# Varying a minibinder against SsrA-binding protein

The target was bacterial SsrA-binding protein.

Target sequence: MSKKKSRADTPTIAENRKARYDYFIEDTYEAGLALQGWEVKSLRAGRAQLKEAYVFIRDAEAYLFGAHISALPTASTHIVPDPVRTRKLLLNRAELDQLVGAVERRGYTLVPLELYWKNGKAKLRIGLAKGKKEHDKRDTEKDRDWKREKSRLMKHSAR

Starting binder sequence: DRERDLAIIAEKRKLTKVLRRIMQLNPERNRRSGDGGAVRRISREIEAGFDEFERYIEEARRLGAEEDAEHYEALLSQAREAVR

A model of the two together, with the target as the first chain:
């Protein structure tokens, strides 16, 4: 069912194809990113790699670790651009609570799947992932129950 | 201090590669679960990777990059749980 929608409205900047090979993706979330100006310019030039990146939780906030954004040669700055800077992810509270709870469950990993443009802003698609061996037949019924409960919680959180 | 900032950046790049290696080894270990020799070999490589990760955390603290070190600690903890 999850058909890729990399059309005119959401052009892809970078994709983590290996993650979908290594993991079963149960759900996805969309996050904004707290970016520096040079990083935005670099993303416009397509200078990003996600294959070494991961998403993690600290103090109930989400962060992108290890995503590589290379500074343009024309970057005019006296600071040292950090291409692997840890970047804070922007999600609403209900989504953050979902991710925090999911990480506290055994076997869940948060993986970046795609970095893309939406309405002029960079967005990250985050996958709620399990290893394929751990996500066998037994979890299908639990996944159905979880989706029902998740829908109820999101309805109360107003986005 | 520019030299310190460059050292911190270089450390982060090494951490990124070590984490990537650990996370790639874990699915391979699961796929090879019927081969006890492979499981033991891959498990040792994962543990060596975690030891290396901890050295980078120590180096971040030595360089005064305390916020980076706290991020690395959280990431290390979550990576250990993910590869159990």
């Amino acid at each position: 069912m999850s058909k890729k929608k990399s059309r005119a409205d959401t052009p892809t900047i970078a994709e983590n194809r290996k993650a979908r090979y290594d993991y079963f993706i149960e759900d996805t979330y969309e996050a904004g990113l707290a970016l520096q100006g040079w990083e935005v310019k670099s993303l416009r030039a397509g200078r990003a790699q996600l294959k070494e990146a991961y998403v993690f939780i600290r103090d109930a906030e989400a962060y992108l670790f290890g995503a590589h954004i290379s500074a343009l040669p024309t970057a005019s700055t006296h600071i040292v651009p950090d291409p692997v800077r840890t970047r804070k992810l922007l999600l609403n509270r209900a989504e953050l609570d979902q991710l925090v709870g999911a990480v506290e469950r055994r076997g869940y990993t948060l993986v970046p799947l795609e970095l893309y443009w939406k309405n002029g802003k960079a967005k990250l698609r985050i996958g709620l992932a399990k290893g394929k061996k751990e996500h066998d037949k037994r979890d299908t019924e639990k996944d159905r129950d979880w989706k029902r409960e998740k829908s109820r919680l999101m309805k109360h959180s107003a986005r | 201090d520019r030299e310190r900032d460059l050292a911190i950046i270089a450390e982060k790049r090494k951490l990124t590669k070590v984490l990537r290696r650990i996370m790639q080894l874990n699915p391979e270990r699961n796929r090879r679960s019927g081969d006890g020799g492979a499981v033991r070999r891959i498990s040792r490589e994962i543990e060596a990777g975690f030891d290396e990760f901890e050295r980078y955390i120590e180096e971040a603290r030595r360089l005064g990059a305390e916020e980076d070190a706290e991020h690395y600690e959280a990431l290390l903890s979550q990576a250990r749980e993910a590869v159990r």

All structures and binding outcomes described here were predicted by a model, and none was measured.

## Trial 1: I8E + N30F + H71F

In the binder's first helix, I8 had no consistent target contact and N30 grazed the target's K133. On its third helix, H71 rested against target residues F56, R58, Y63 and T86 and hydrogen-bonded to R58. The triple mutant scored far below the starting design, which remained the current lead. The model could not place it reliably on the target. Phenylalanine cannot make histidine's hydrogen bond, which may have mattered, but any of these mutations could have been responsible.

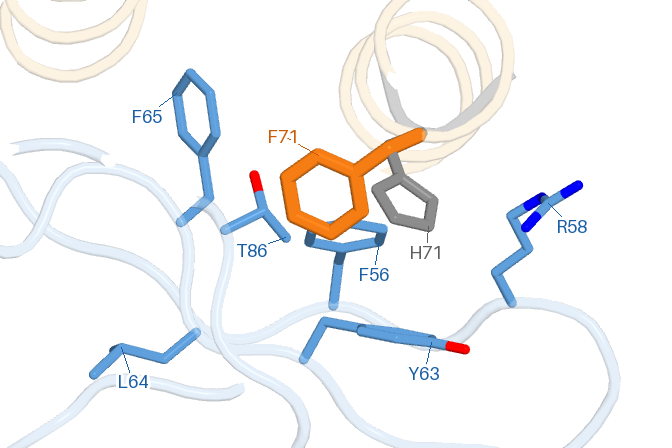
H71F overlaid on the earlier pose, with the old side chain gray, the new one orange, and target residues including F56, R58 and Y63 blue. Throughout, dashed lines are the polar contacts of just the one model drawn; the discussion ignores those that don't recur across predictions.

## Trial 2: T16M + L75R + A82G

The binder's T16 lay against target G66, L75 against target F56 and F65, and A82 just within reach of target T109. By the model, this variant was far less likely to bind than the current lead. No dependable arrangement emerged. Putting a long, charged arginine against aromatic rings was one plausible cause, although L75R was never tested alone.

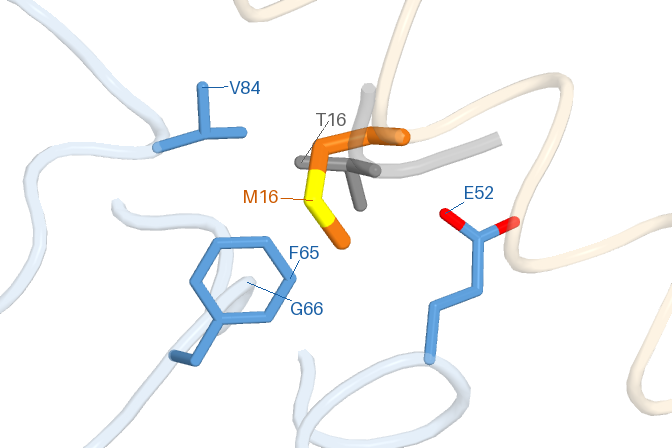
T16M with the target's E52, F65, G66 and V84.

## Trial 3: L15V

L15, on the binder's first helix, only brushed the target's F65. Shortening it to valine left the design about level with the current lead, and the mutation was not kept. V15 settled against F65, while binder I9 lost touch with target P83, so a small gain and a small loss may have cancelled.

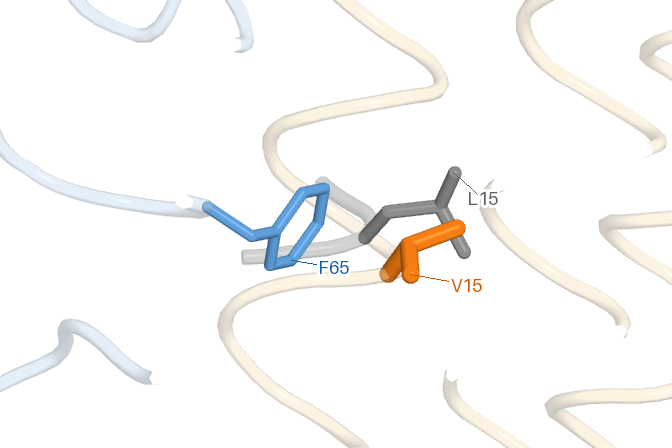
L15V beside the target's F65.

## Trial 4: Q24P

The binder's Q24, also on the first helix, leaned on target K18. With proline there, the design scored far below the current lead and had no trustworthy predicted pose. Proline lacks the backbone hydrogen that a helix uses for its internal bonds, so a distorted helix may have cost more than the lost side chain.

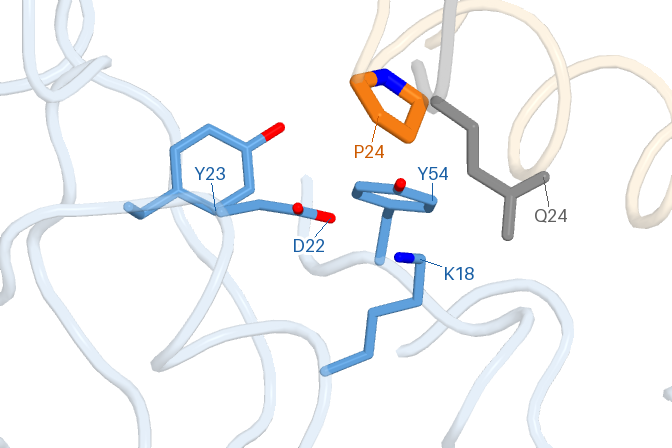
Q24P overlaid on the earlier pose, near target K18, D22, Y23 and Y54.

## Trial 5: L19H

L19, on the binder's first helix, sat against the target's Y54 and F65. Histidine made the design more likely to bind, by the model, and this variant became the current lead. H19 touched the same residues, so the contacts did not explain the gain. A flat, partly polar ring may simply have suited those aromatic neighbours better than a branched aliphatic chain.

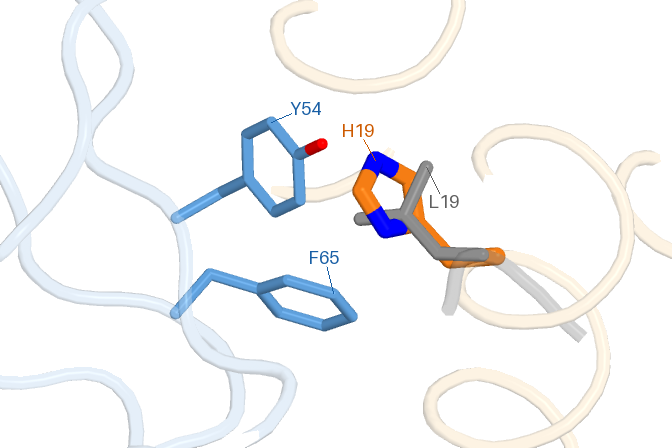
L19H with the target's Y54 and F65.

## Trial 6: K12E + R20Y + L75F

The binder's K12 formed a salt bridge with target D82, R20 lay against target E52, and L75 met target F56 and F65. Together, the mutations scored far below the current lead. The model found no convincing way to seat the variant. K12E was a natural suspect, since it put a negative charge opposite an aspartate, though the bulkier residue at binder position 75 could also have contributed.

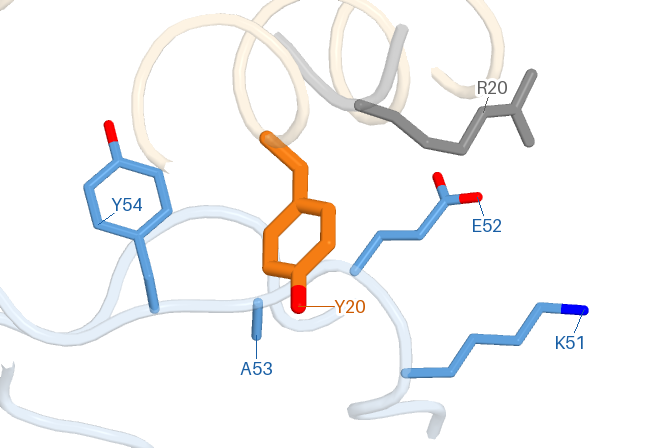
R20Y with target residues K51, E52, A53 and Y54.

## Trial 7: S33P + H71M + L75A

S33, in a binder loop, had no lasting contact with the target. Binder H71 touched target F56, R58, Y63 and T86, and binder L75 touched target F56 and F65. The variant scored about the same as the current lead, which stayed in place.

P33 remained clear of the target, M71 lost target T86, and A75 lost target F65. Elsewhere, binder P27 came against target D22. These third-helix positions seemed fairly tolerant, perhaps because both replacements still reached the target's F56.

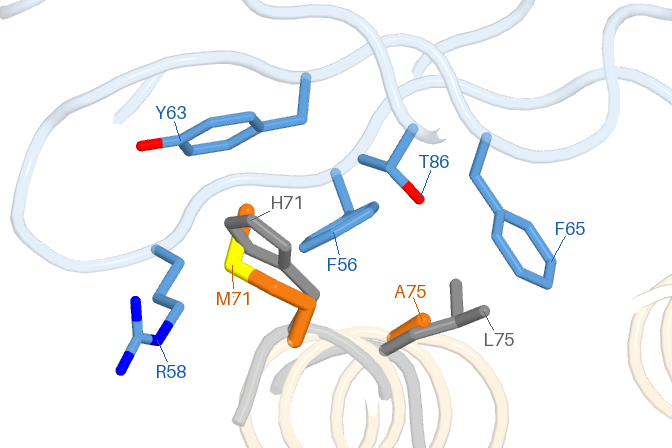
H71M + L75A with target F56, R58, Y63, F65 and T86.

## Trial 8: R20Y

This time the binder's R20, which rested on target E52, was changed to tyrosine alone. The model rated binding about as likely as before, and the current lead was retained. Y20 lay along target K51 and E52, and binder T16 also reached E52. The ring apparently made an adequate substitute for arginine, suggesting that a positive charge was not essential here and that R20Y alone did not account for trial 6.

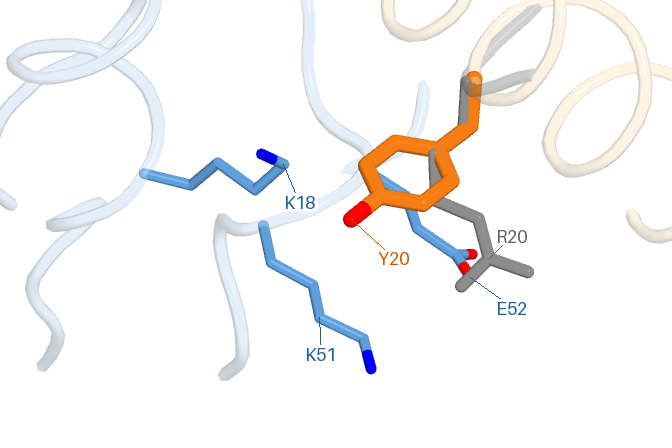
R20Y near target K18, K51 and E52, with the old binder overlaid on the new pose.

## Trial 9: T16S + R20K + Q78M

In the current lead, T16 touched target F65 and R20 touched target E52. Q78, on the binder's third helix, nestled against target F56, I57 and V103 and hydrogen-bonded to the I57 backbone. This combination scored below the current lead.

S16 and K20 kept their predecessors' partners. M78 contacted target F56, V103 and L110 but lost I57 and the hydrogen bond. Giving up that polar link for a greasy contact was a plausible cost, though the trial did not isolate it.

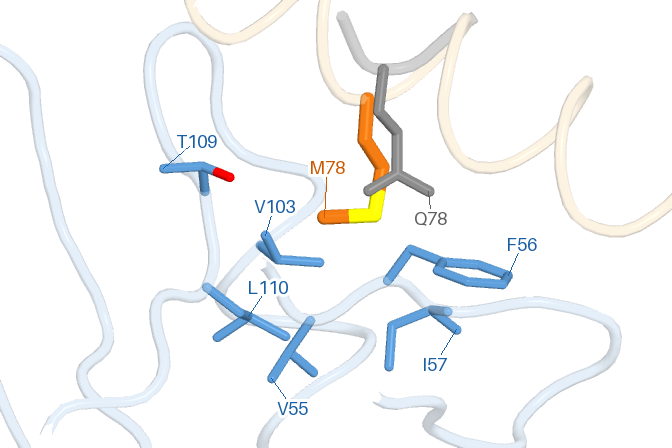
Q78M among target residues including F56, I57, V103 and L110.

## Trial 10: T16S + R20Y + L75S

Before mutation, the binder's T16 met target F65, R20 met target E52, and L75 met target F56 and F65. The resulting design was less likely to bind than the current lead, according to the model.

New hydrogen bonds did appear, from S16 to the backbone of target E52 and from S75 to target Y54, while Y20 touched target K18 and E52. However, binder H19, M23 and A74 lost their respective contacts with target F65, Y54 and F56. The added polar bonds probably failed to repay the poorer coverage of those rings.

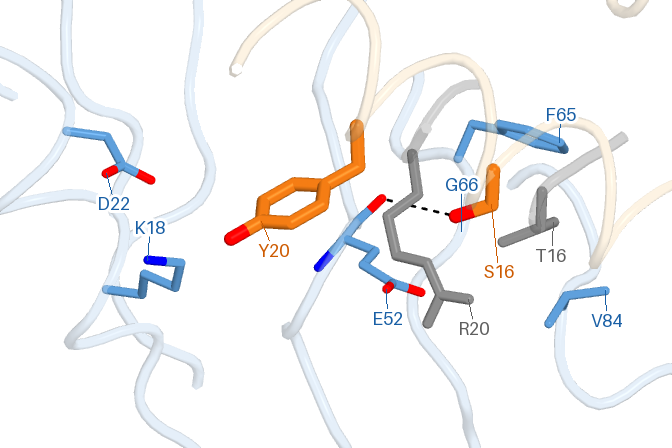
T16S + R20Y with target residues including K18, E52 and F65.

## Trial 11: K12Q

Glutamine replaced the binder's K12, the first-helix lysine that paired with target D82. On its own, this change scored far below the current lead, leaving the model unsure where the binder belonged. Glutamine is long and polar but uncharged, so the missing salt bridge was the likely cause. The same reading fitted the charge reversal in trial 6.

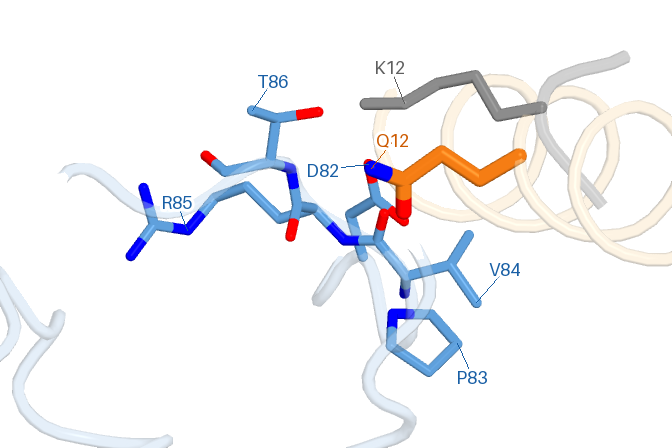
K12Q overlaid on the earlier pose, beside the target loop from D82 to T86.

## Trial 12: L6F + L15W + N30W

Along the binder's first helix, L6 rested on target V80, while L15 and N30 made only glancing contact with target F65 and K133, respectively. The model judged the variant far less likely to bind than the current lead and gave it no reliable placement. The large rings may have crowded the interface or disturbed the binder's own fold, but their effects could not be separated.

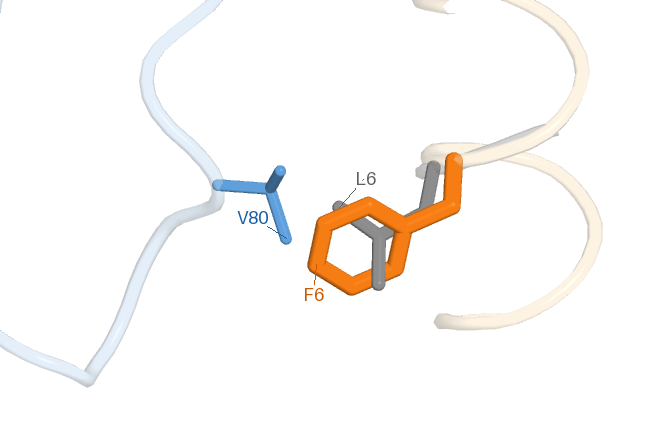
L6F overlaid on the earlier pose, next to the target's V80.

## Trial 13: N30Q

The binder's N30 skimmed target K133, and glutamine lengthened its side chain by one carbon. The design scored roughly level with the current lead and was not carried forward. Q30 made only faint contact with target K132, K133 and H135, and binder R20 came near the like-charged target K51. A longer amide seemed to find little to hold at this edge of the interface.

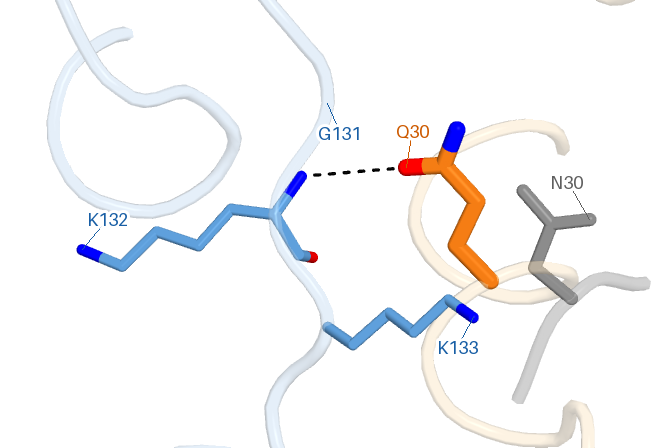
N30Q with the target's G131, K132 and K133.

## Trial 14: P27V

P27, late in the binder's first helix, had no stable target contact. The valine variant scored far above the current lead and took its place, carrying L19H along.

V27 fitted against target D22 and Y23. Further back along the helix, binder T16 reached target E52 and binder K17 formed a salt bridge with it, although binder E70 lost its bridge to target R58. Valine probably helped by supplying a nonpolar surface for the tyrosine ring, and removing proline may also have let the helix sit more favorably.

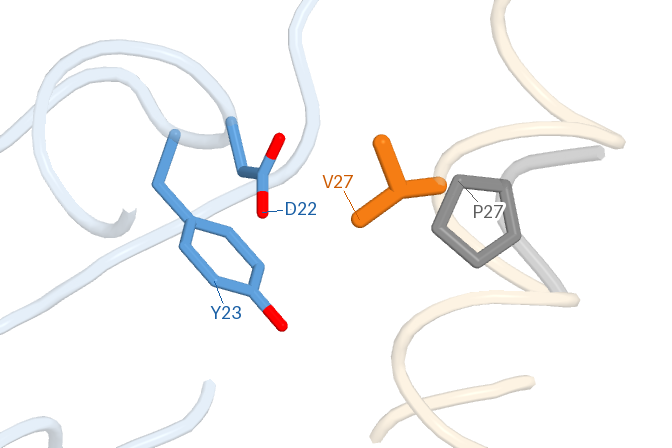
P27V with the target's D22 and Y23.

## Trial 15: L15V + R20H + E81L

The binder's L15 lightly touched target F65, and R20 now formed a salt bridge with target E52. On the third helix, binder E81 shared a backbone hydrogen bond with target G107. Binding became more likely, by the model, and all three mutations entered the current lead.

V15 sat against target F65. H20 touched target E52 and Y54 and hydrogen-bonded to the tyrosine, while L81 kept the backbone bond and added contact with target E104. Since L15V had made little difference on the starting design, the other mutations may have mattered more, but neither was tried alone.

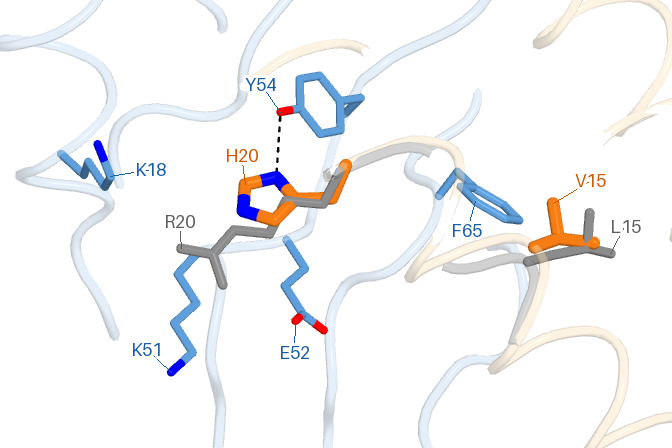
R20H + L15V with target residues including E52, Y54 and F65.

## Trial 16: R13Y + T16V + H71N

Binder R13 lay against target V84, T16 against target F65, and H71 against target F56 and R58. The variant scored neither clearly above nor below the current lead, which was kept.

Y13 retained target V84 and hydrogen-bonded to target H68, V16 touched target F65 and G66, and N71 held target F56 while hydrogen-bonding to R58. Binder R31 also gained a salt bridge with target D22. Losses near the binder's tail may have offset these gains: L81 gave up its bond to target G107, and R84 left target R106.

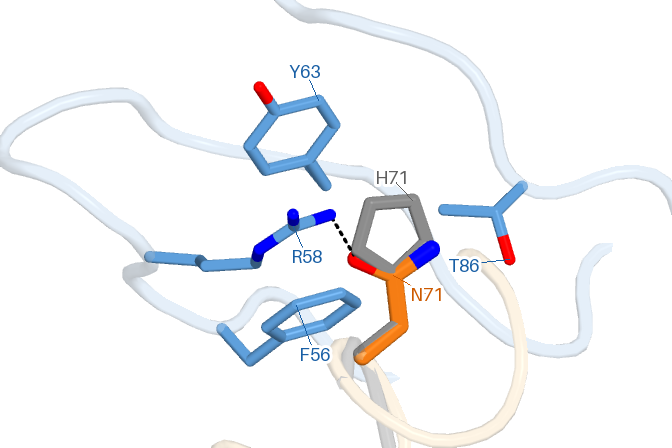
H71N with target F56, R58, Y63 and T86.

## Trial 17: L75A

The binder's L75, still against target F56 and F65, was trimmed to alanine. By the model, the design was about as likely to bind, so the current lead kept its leucine. A75 reached both rings, and binder H19 gained contact with target F65 as binder V15 lost it. Small adjustments seemed to absorb the missing bulk, in keeping with trial 7.

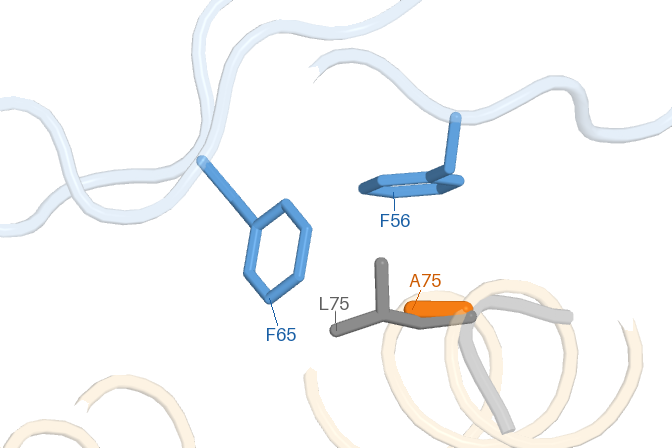
L75A beside the target's F56 and F65.

## Trial 18: H20I

The binder's H20 rested against target E52 and Y54 and hydrogen-bonded to Y54. Swapping in isoleucine produced a design that scored far below the current lead.

I20 made no consistent target contact, and the binder shifted. Its V27 lost target Y23, its L81 lost the bond to target G107, and its R84 lost target R106. Arginine, lysine, tyrosine and histidine had all reached target E52 from this position, so isoleucine probably lacked the reach or polarity the site called for.

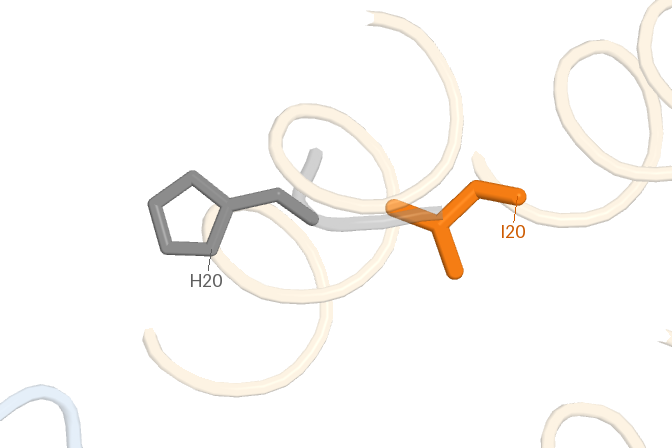
H20I with the old binder overlaid on the new pose and no target residue close enough to draw.

## The overall best design

The best design came from trial 15. It carried L15V + L19H + R20H + P27V + E81L, scored far above the starting design, and had a confidently predicted interface.

Final binder sequence: DRERDLAIIAEKRKVTKVHHRIMQLNVERNRRSGDGGAVRRISREIEAGFDEFERYIEEARRLGAEEDAEHYEALLSQARLAVR

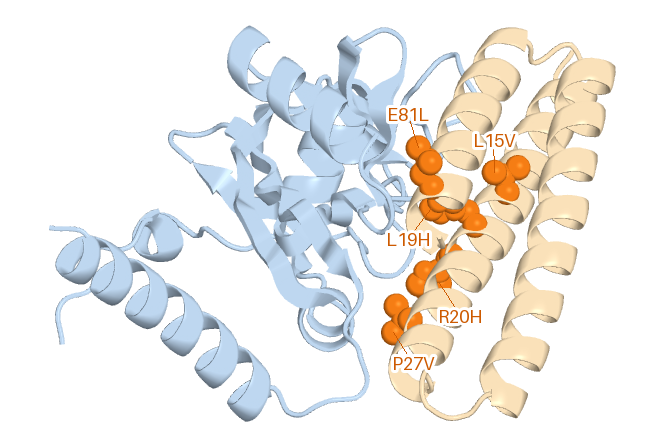
The whole final complex, with the target pale blue, the binder pale orange, and side chains that differ from the start as orange spheres.

## What this target wants from a binder

The predictions favored two helices covering the target's aromatic Y54, F56 and F65, with polar links around them. On the binder's first helix, the clearest preferences were a positive charge at position 12 facing target D82, histidine over leucine at 19 beside target Y54, and valine over proline at 27 against target D22 and Y23. Binder position 20 suited a side chain with a polar group and enough reach for target E52, and histidine there also bonded to target Y54.

On the third helix, the favored design used Q78 to hydrogen-bond to the backbone of target I57, and the backbone of position 81 to bond to target G107, though neither link was tested in isolation. Binder position 75 accepted nonpolar leucine or alanine, while 71 tolerated methionine or asparagine within combinations.

The predictions argued against removing the binder's charge at 12, placing proline at 24, or putting isoleucine at 20. More tentatively, because the evidence came from combined mutations, they disfavored arginine or serine at 75 and several bulky aromatics added together along the first helix. Extra hydrogen bonds brought no predicted advantage when existing contacts with the target's rings or its loop around G107 were lost along the way.